# Reshaping a nanobody interface against a Merismopedia glauca nuclease

The target is a nuclease from Merismopedia glauca CCAP 1448/3, or possibly one domain of it, and the binder is a nanobody. Every structure here is a computer prediction, and every outcome is calculated from the modelled interface rather than measured.

Target sequence: MNRKNAFYPFLFPVNFLANWASTLFSTVAVVTLIAPQATGQTQLLELSCPEQQKLLTQAAIGLEYPSESDYPLSYFRFSQIGSFPTASTFAYLVRSREPAIQINAEEFFQKATRIYPGMSQQQILTAKRFKVLEAALKANYTQLTIYRIGTVEVYIYIAGINSCGLTGLQTVEIET

Starting nanobody: EVQLVESGGGLVQAGGSLRLSCVASGIDDPLEFLAWYRQPPGNERDWVATISFSITLYADSVKGRFTVSRDNAKNTLYLQMNSLEPEDTATYYCWDALNGIWGQGTLVTVSS

This is the structural model for those sequences.
Amino acid sequence: MNRKNAFYPFLFPVNFLANWASTLFSTVAVVTLIAPQATGQTQLLELSCPEQQKLLTQAAIGLEYPSESDYPLSYFRFSQIGSFPTASTFAYLVRSREPAIQINAEEFFQKATRIYPGMSQQQILTAKRFKVLEAALKANYTQLTIYRIGTVEVYIYIAGINSCGLTGLQTVEIET
Amino acid sequence: EVQLVESGGGLVQAGGSLRLSCVASGIDDPLEFLAWYRQPPGNERDWVATISFSITLYADSVKGRFTVSRDNAKNTLYLQMNSLEPEDTATYYCWDALNGIWGQGTLVTVSS
């Protein structure tokens, strides 16, 4: 059952009370209409590959990944890759000899979207922009992963698989 | 808590027009990624149109006939539907991608 603001239950003002005098319940009748259940999964957008690129590029315009030197995010596509490679295979695919790891996309976005007390307005805006970017990515892919390649200049690939191949957004994190 | 309520559905003759509204409540900031979906009788829910930041995107079946827009001051998403065809008969839902919330839907029936 699809619920927006679930509300229960019935409430009586009782009060009664003496002997076997009845206890009154005030019942707020909750009319729960059982609508036809839409499928319970988030529906993917059915975009052409140029439209996917347009959506992700627009979601990333003016957004930079914060690190020691902030870099923009750019669309990438490997149209012939239909499944997630290992981190080492992905490094070979992008012609890198640097160390590569794969990290959980949920953990990546939890960090990128987190807002702490004391953040500047720009930092808060950036976190909100990453939340929108995450929504745009999840509207195009059922699963995401993160490839990180390198150690000081870390190339970050936010990657998914769909009918367009292995696609997503690439940026750079500078670690010192 | 975010809630979405659609309205503006009804019965219309083929070739006619309708304007659907989706009013959002319980939000702190304007919703940045909104979409319309539709569910024809006995079928799956299909994507219709998306509005995100400054871009609009449409399913091929509705391009040139439907226009999505929003009014952030009223927290309202609109779908202007022109040149309606019987194949447009469906329950229309608005969707907020950020919160994963659907509206309850509004029925559009297009008769010959």

Numbering is sequential along each chain, with no antibody scheme applied.

The nanobody sits across a helical surface and an adjoining loop. From CDR1, Phe33 contacts the target's Leu45, Ala135, Ala136 and Ala139, Glu32 meets Val132, and Asp29 pairs with Lys128. From CDR2, Ile55 and Leu57 lie along the target stretch from Leu47 to Gln58, while Phe53 joins CDR3's Leu98 at target Val132.

The binder's Tyr37, Trp47, Trp95 and Trp102 line the target loop, and framework Lys63 forms a salt bridge with target Glu51. This design is the first lead.

## 1. G100E

Gly100 in CDR3 has no steady contact with the target. With glutamate here, the variant is predicted to bind better and becomes the current lead. The new carboxylate forms a salt bridge with target Lys138, probably helping by reaching a charge that glycine cannot.

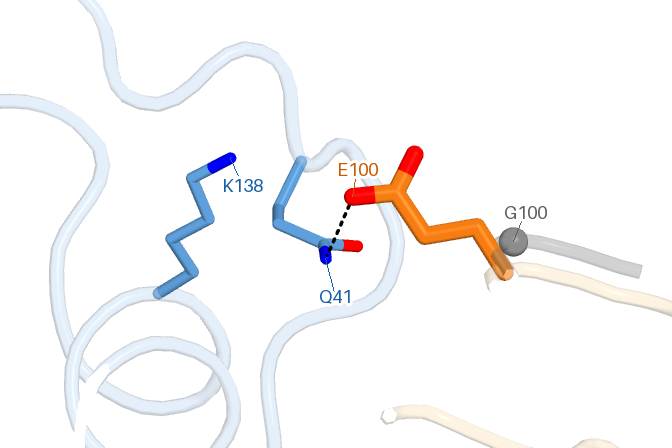
G100E near target Gln41 and Lys138, with the old residue gray, the new side chain orange and target residues blue. Here and below, any dashes link polar atoms that lie close in one sampled model; only those that persist from model to model count as bonds in the text.

## 2. F53Y

In the current lead, Phe53 of CDR2 rests against target Gln58, Ala59 and Val132. Predicted affinity rises with tyrosine, and the mutation is kept. The ring holds the same neighbours and adds a hydrogen bond to target Arg129, which seems to outweigh a lost contact between binder Leu98 and target Lys131.

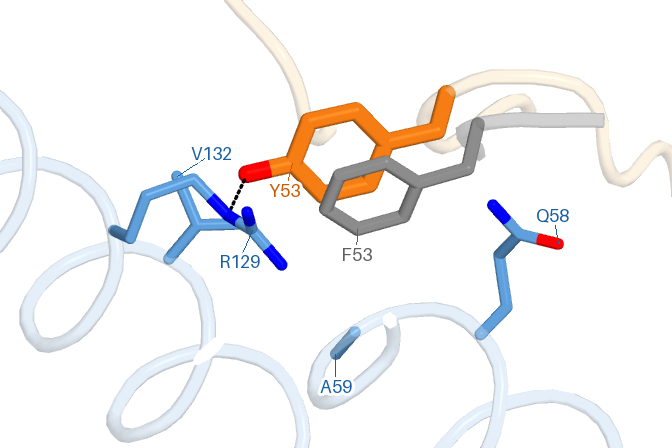
F53Y beside target Gln58, Ala59, Arg129 and Val132.

## 3. F33L

Phe33 in CDR1 covers target Leu45, Ala135, Ala136 and Ala139. The leucine variant underperforms badly in silico and is dropped. It has no reliable pose, but alanines offer a shallow surface that a broad ring plausibly covers better than a smaller, branched side chain.

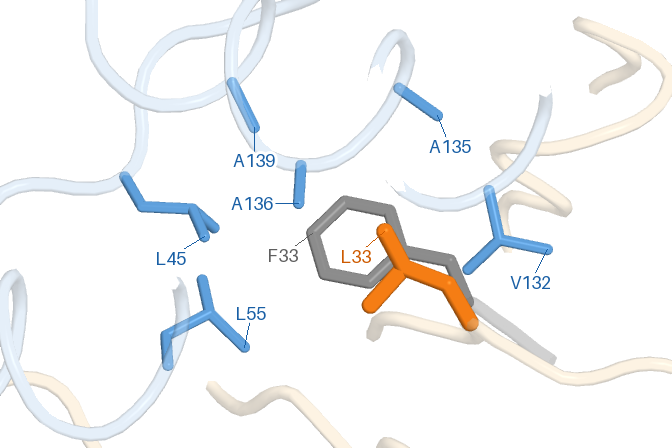
F33L among target Leu45, Leu55, Val132, Ala135, Ala136 and Ala139.

## 4. L98S

Leu98 in CDR3 leans on target Val132. Serine sends predicted affinity sharply down, so leucine stays. The variant cannot be placed with confidence; a small hydroxyl group is presumably a poor partner for the nonpolar valine.

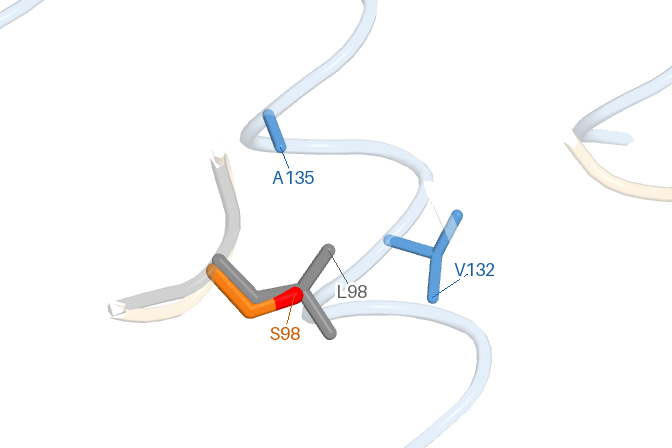
L98S laid onto the earlier design's pose, near target Val132 and Ala135.

## 5. E100H

Glu100 in CDR3 only grazes target Lys138 in the current lead. The histidine variant is predicted to bind far worse and is set aside, its pose uncertain. Losing the negative charge may contribute, but glycine lacks it too, so the contacts do not explain a fall this large.

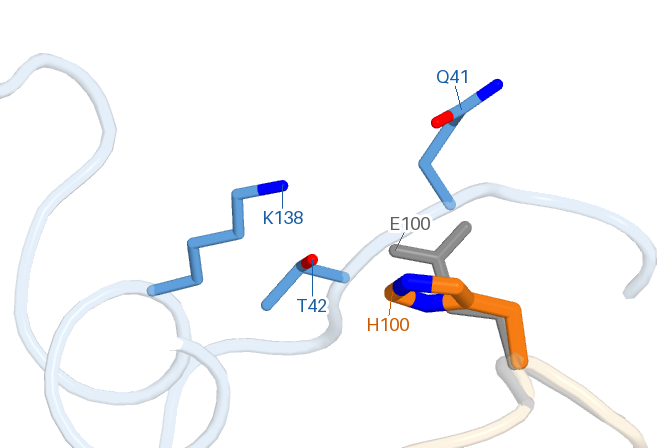
E100H overlaid on the earlier pose, with target Gln41, Thr42 and Lys138.

## 6. D29A

Asp29 in CDR1 forms a salt bridge with target Lys128. Predicted affinity falls steeply with alanine, and the current lead stands. No dependable complex emerges. A methyl group cannot pair with lysine, which suggests that the bridge helps anchor this loop.

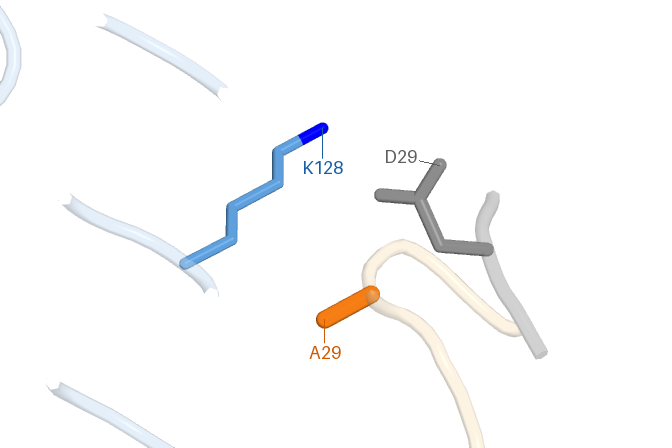
D29A placed on the earlier pose, opposite target Lys128.

## 7. L57H

Leu57 in CDR2 nestles against target Leu47, Glu51 and Leu55. Histidine underperforms by a wide margin in silico and is not kept. Its contacts are uncertain, though a polar ring probably suits the two target leucines poorly.

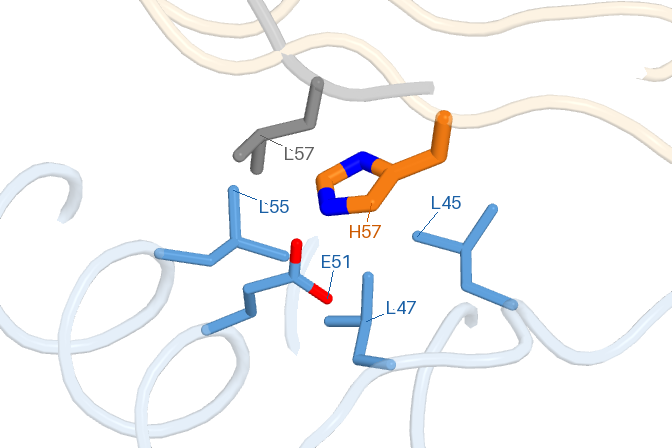
L57H with target Leu45, Leu47, Glu51 and Leu55.

## 8. I55L

The binder's Ile55, in CDR2, currently touches target Lys54 and Gln58. The leucine variant outperforms the current lead in silico and replaces it, carrying G100E+F53Y+I55L. The new side chain keeps both contacts and also reaches the target's own Leu55. Moving the branch farther from the backbone likely improves the fit against this helix.

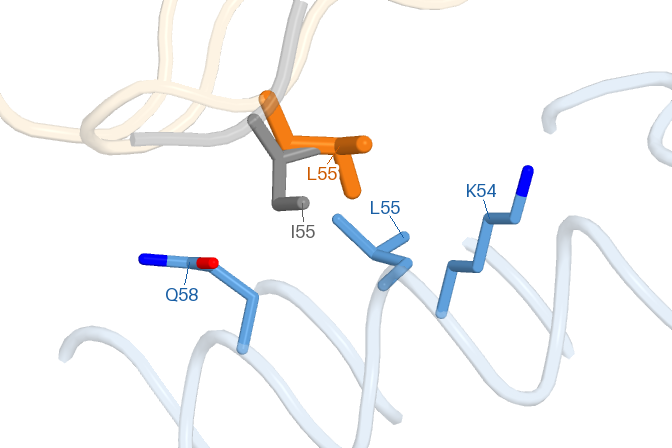
The binder's I55L against target Lys54, Leu55 and Gln58.

## 9. F33R

Binder Phe33 now touches target Leu55 as well as Leu45 and the alanine patch. With arginine, the design is predicted to bind much worse, so the ring remains. No trustworthy pose results, and burying a charge on this nonpolar surface is probably costly.

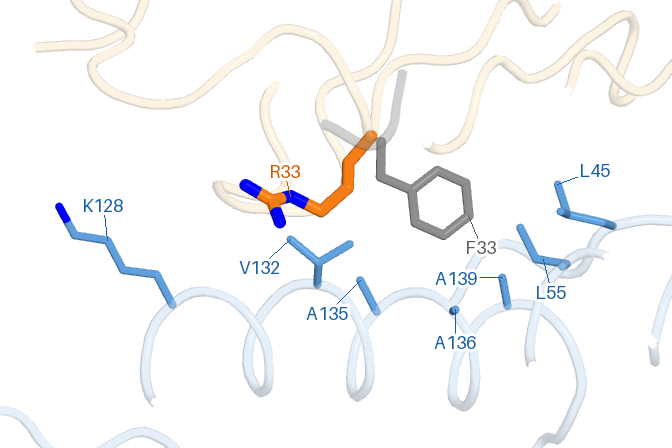
F33R superimposed on the earlier pose, near target Leu45, Leu55, Lys128, Val132, Ala135, Ala136 and Ala139.

## 10. L57G

This mutation removes the CDR2 side chain lying against target Leu47, Glu51 and Leu55. A large fall in predicted affinity follows, and the variant is discarded. Its placement is unresolved, but glycine would be expected to leave a gap and loosen the backbone.

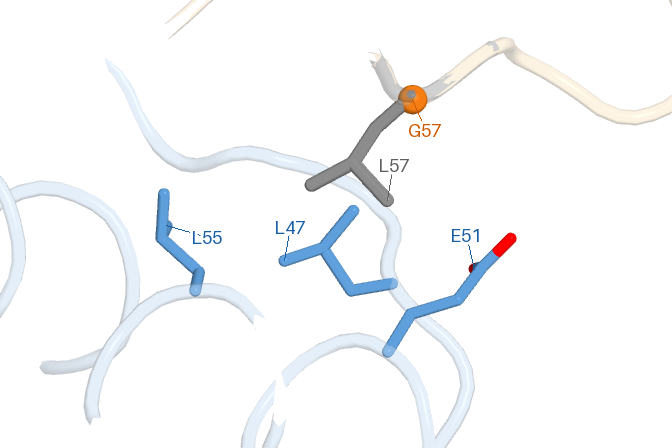
L57G mapped onto the earlier pose, with target Leu47, Glu51 and Leu55.

## 11. L57I

Here an isomer replaces binder Leu57 against the same target Leu47, Glu51 and Leu55. The variant is predicted to bind far worse, leaving the current lead unchanged. It yields no convincing pose. Since size and hydrophobicity are conserved, the site appears to depend on leucine's particular shape.

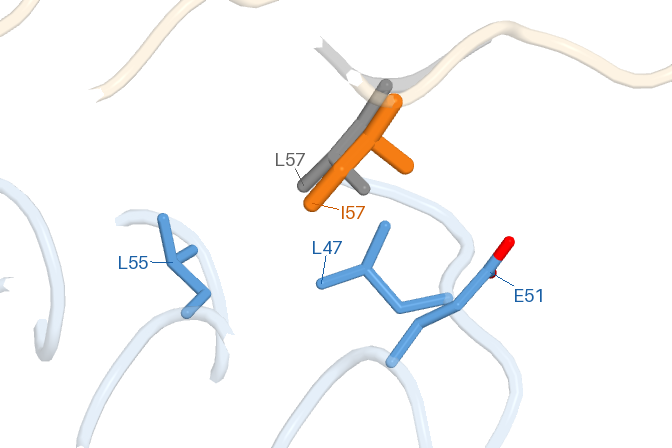
L57I beside target Leu47, Glu51 and Leu55.

## 12. L57K

Lysine brings a positive charge to where binder Leu57 meets target Glu51, Leu47 and Leu55. In silico it underperforms heavily and is rejected. Without a reliable pose there is no evidence of a bridge to Glu51, and any attraction apparently fails to repay the lost leucine packing.

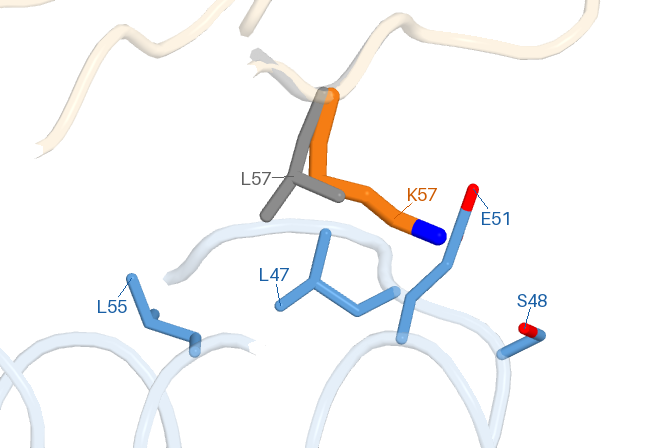
L57K set on the earlier pose, near target Leu47, Ser48, Glu51 and Leu55.

## 13. F33E

Glutamate replaces the CDR1 ring that spans target Leu45, Leu55 and the alanine patch. Predicted affinity falls a long way, and Phe33 is retained. The complex is poorly defined, but these target side chains offer a carboxylate nothing in return for shedding water, a likely penalty.

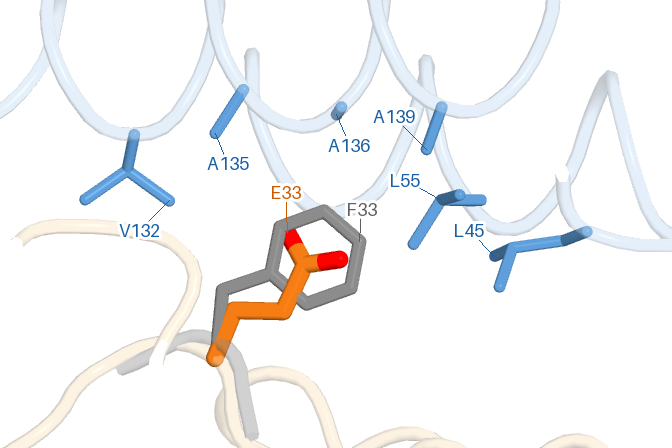
F33E overlaid on the earlier pose, among target Leu45, Leu55, Val132, Ala135, Ala136 and Ala139.

## 14. F33D

Aspartate puts a shorter acid in place of binder Phe33, over the same target leucines and alanines. It too is predicted to bind much worse and is dropped. The pose is again uncertain, and the loss fits a need for broad, nonpolar coverage here.

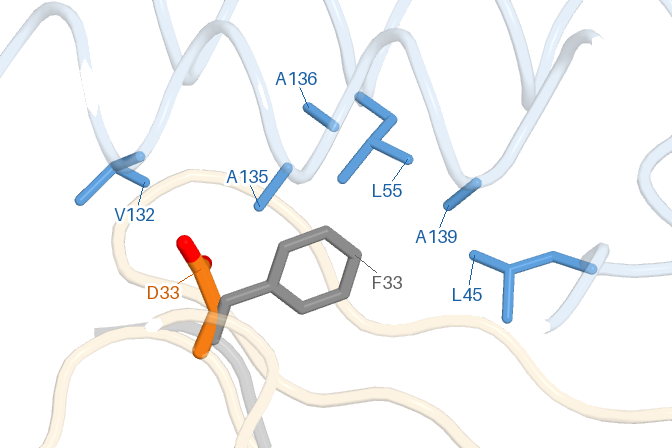
F33D laid onto the earlier pose, with target Leu45, Leu55, Val132, Ala135, Ala136 and Ala139.

## 15. W95S

Trp95 in CDR3 lies against Gln43 of the target loop in the current lead. The serine variant strongly underperforms in silico, so tryptophan stays. New contacts cannot be assigned, but serine is probably too small to support the loop as the indole does.

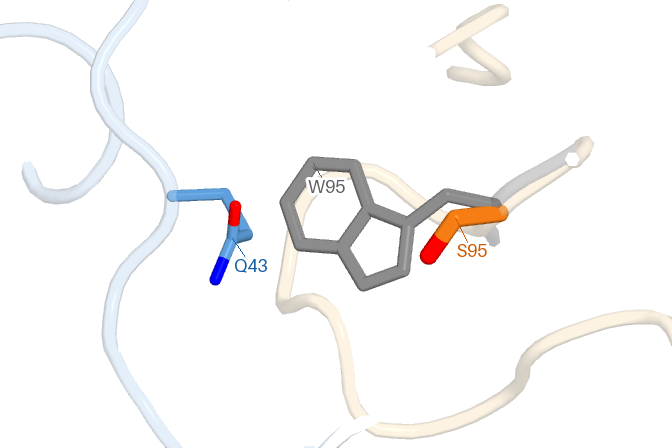
W95S placed on the earlier pose, beside target Gln43.

## 16. S52L

Ser52 in CDR2 makes only glancing contact with target Leu55, Gln58 and Val132. With leucine, predicted affinity rises sharply, and the mutation is kept. Leu52 settles against target Leu55, Gln58 and Ala59, plausibly filling space that serine leaves open. Elsewhere, binder Leu98 gains target Ala135 while binder Glu32 loses target Val132, suggesting some resettling of the interface.

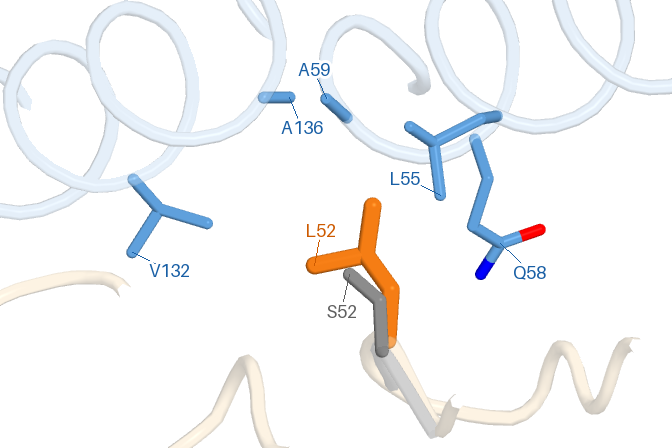
S52L among target Leu55, Gln58, Ala59, Val132 and Ala136.

## The final design

The best design overall carries S52L+F53Y+I55L+G100E. It is predicted to bind far better than the starting nanobody, and its interface is confidently modelled.

Final sequence: EVQLVESGGGLVQAGGSLRLSCVASGIDDPLEFLAWYRQPPGNERDWVATILYSLTLYADSVKGRFTVSRDNAKNTLYLQMNSLEPEDTATYYCWDALNEIWGQGTLVTVSS

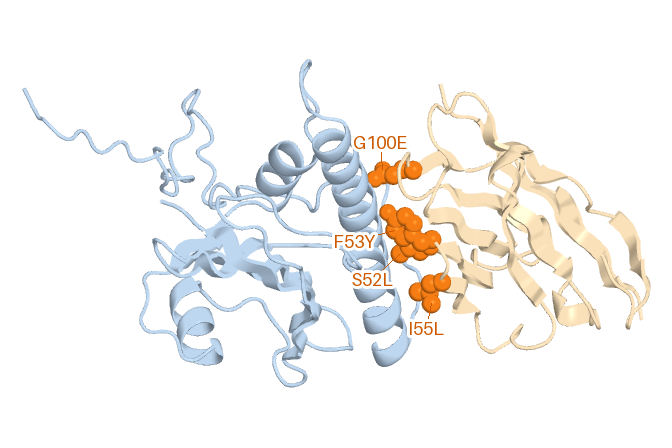
The whole final complex, with the target pale blue, the binder pale orange and side chains that differ from the start as orange spheres.

## What this target wants from a binder

The predictions favor closely fitted nonpolar side chains at the centre. Binder position 33 wants phenylalanine over the target's leucines and alanines. Leucines at binder positions 52, 55 and 57 surround target Leu55, and binder Leu98 covers target Val132 and Ala135. Trp95 provides bulk against the target loop, alongside framework aromatics that remain untested.

Around that core, they favor matched polar partners: binder Asp29 for target Lys128, and binder Tyr53 for target Arg129. Glutamate is the best residue tried at binder position 100, although its bridge to target Lys138 does not persist in the final model.

The predictions argue against charged residues in place of Phe33 or Leu57, histidine at 57 or 100, and trimming the side chains at 29, 57, 95 or 98. Hydrophobicity alone is not enough, since even F33L and L57I cost a great deal of predicted affinity.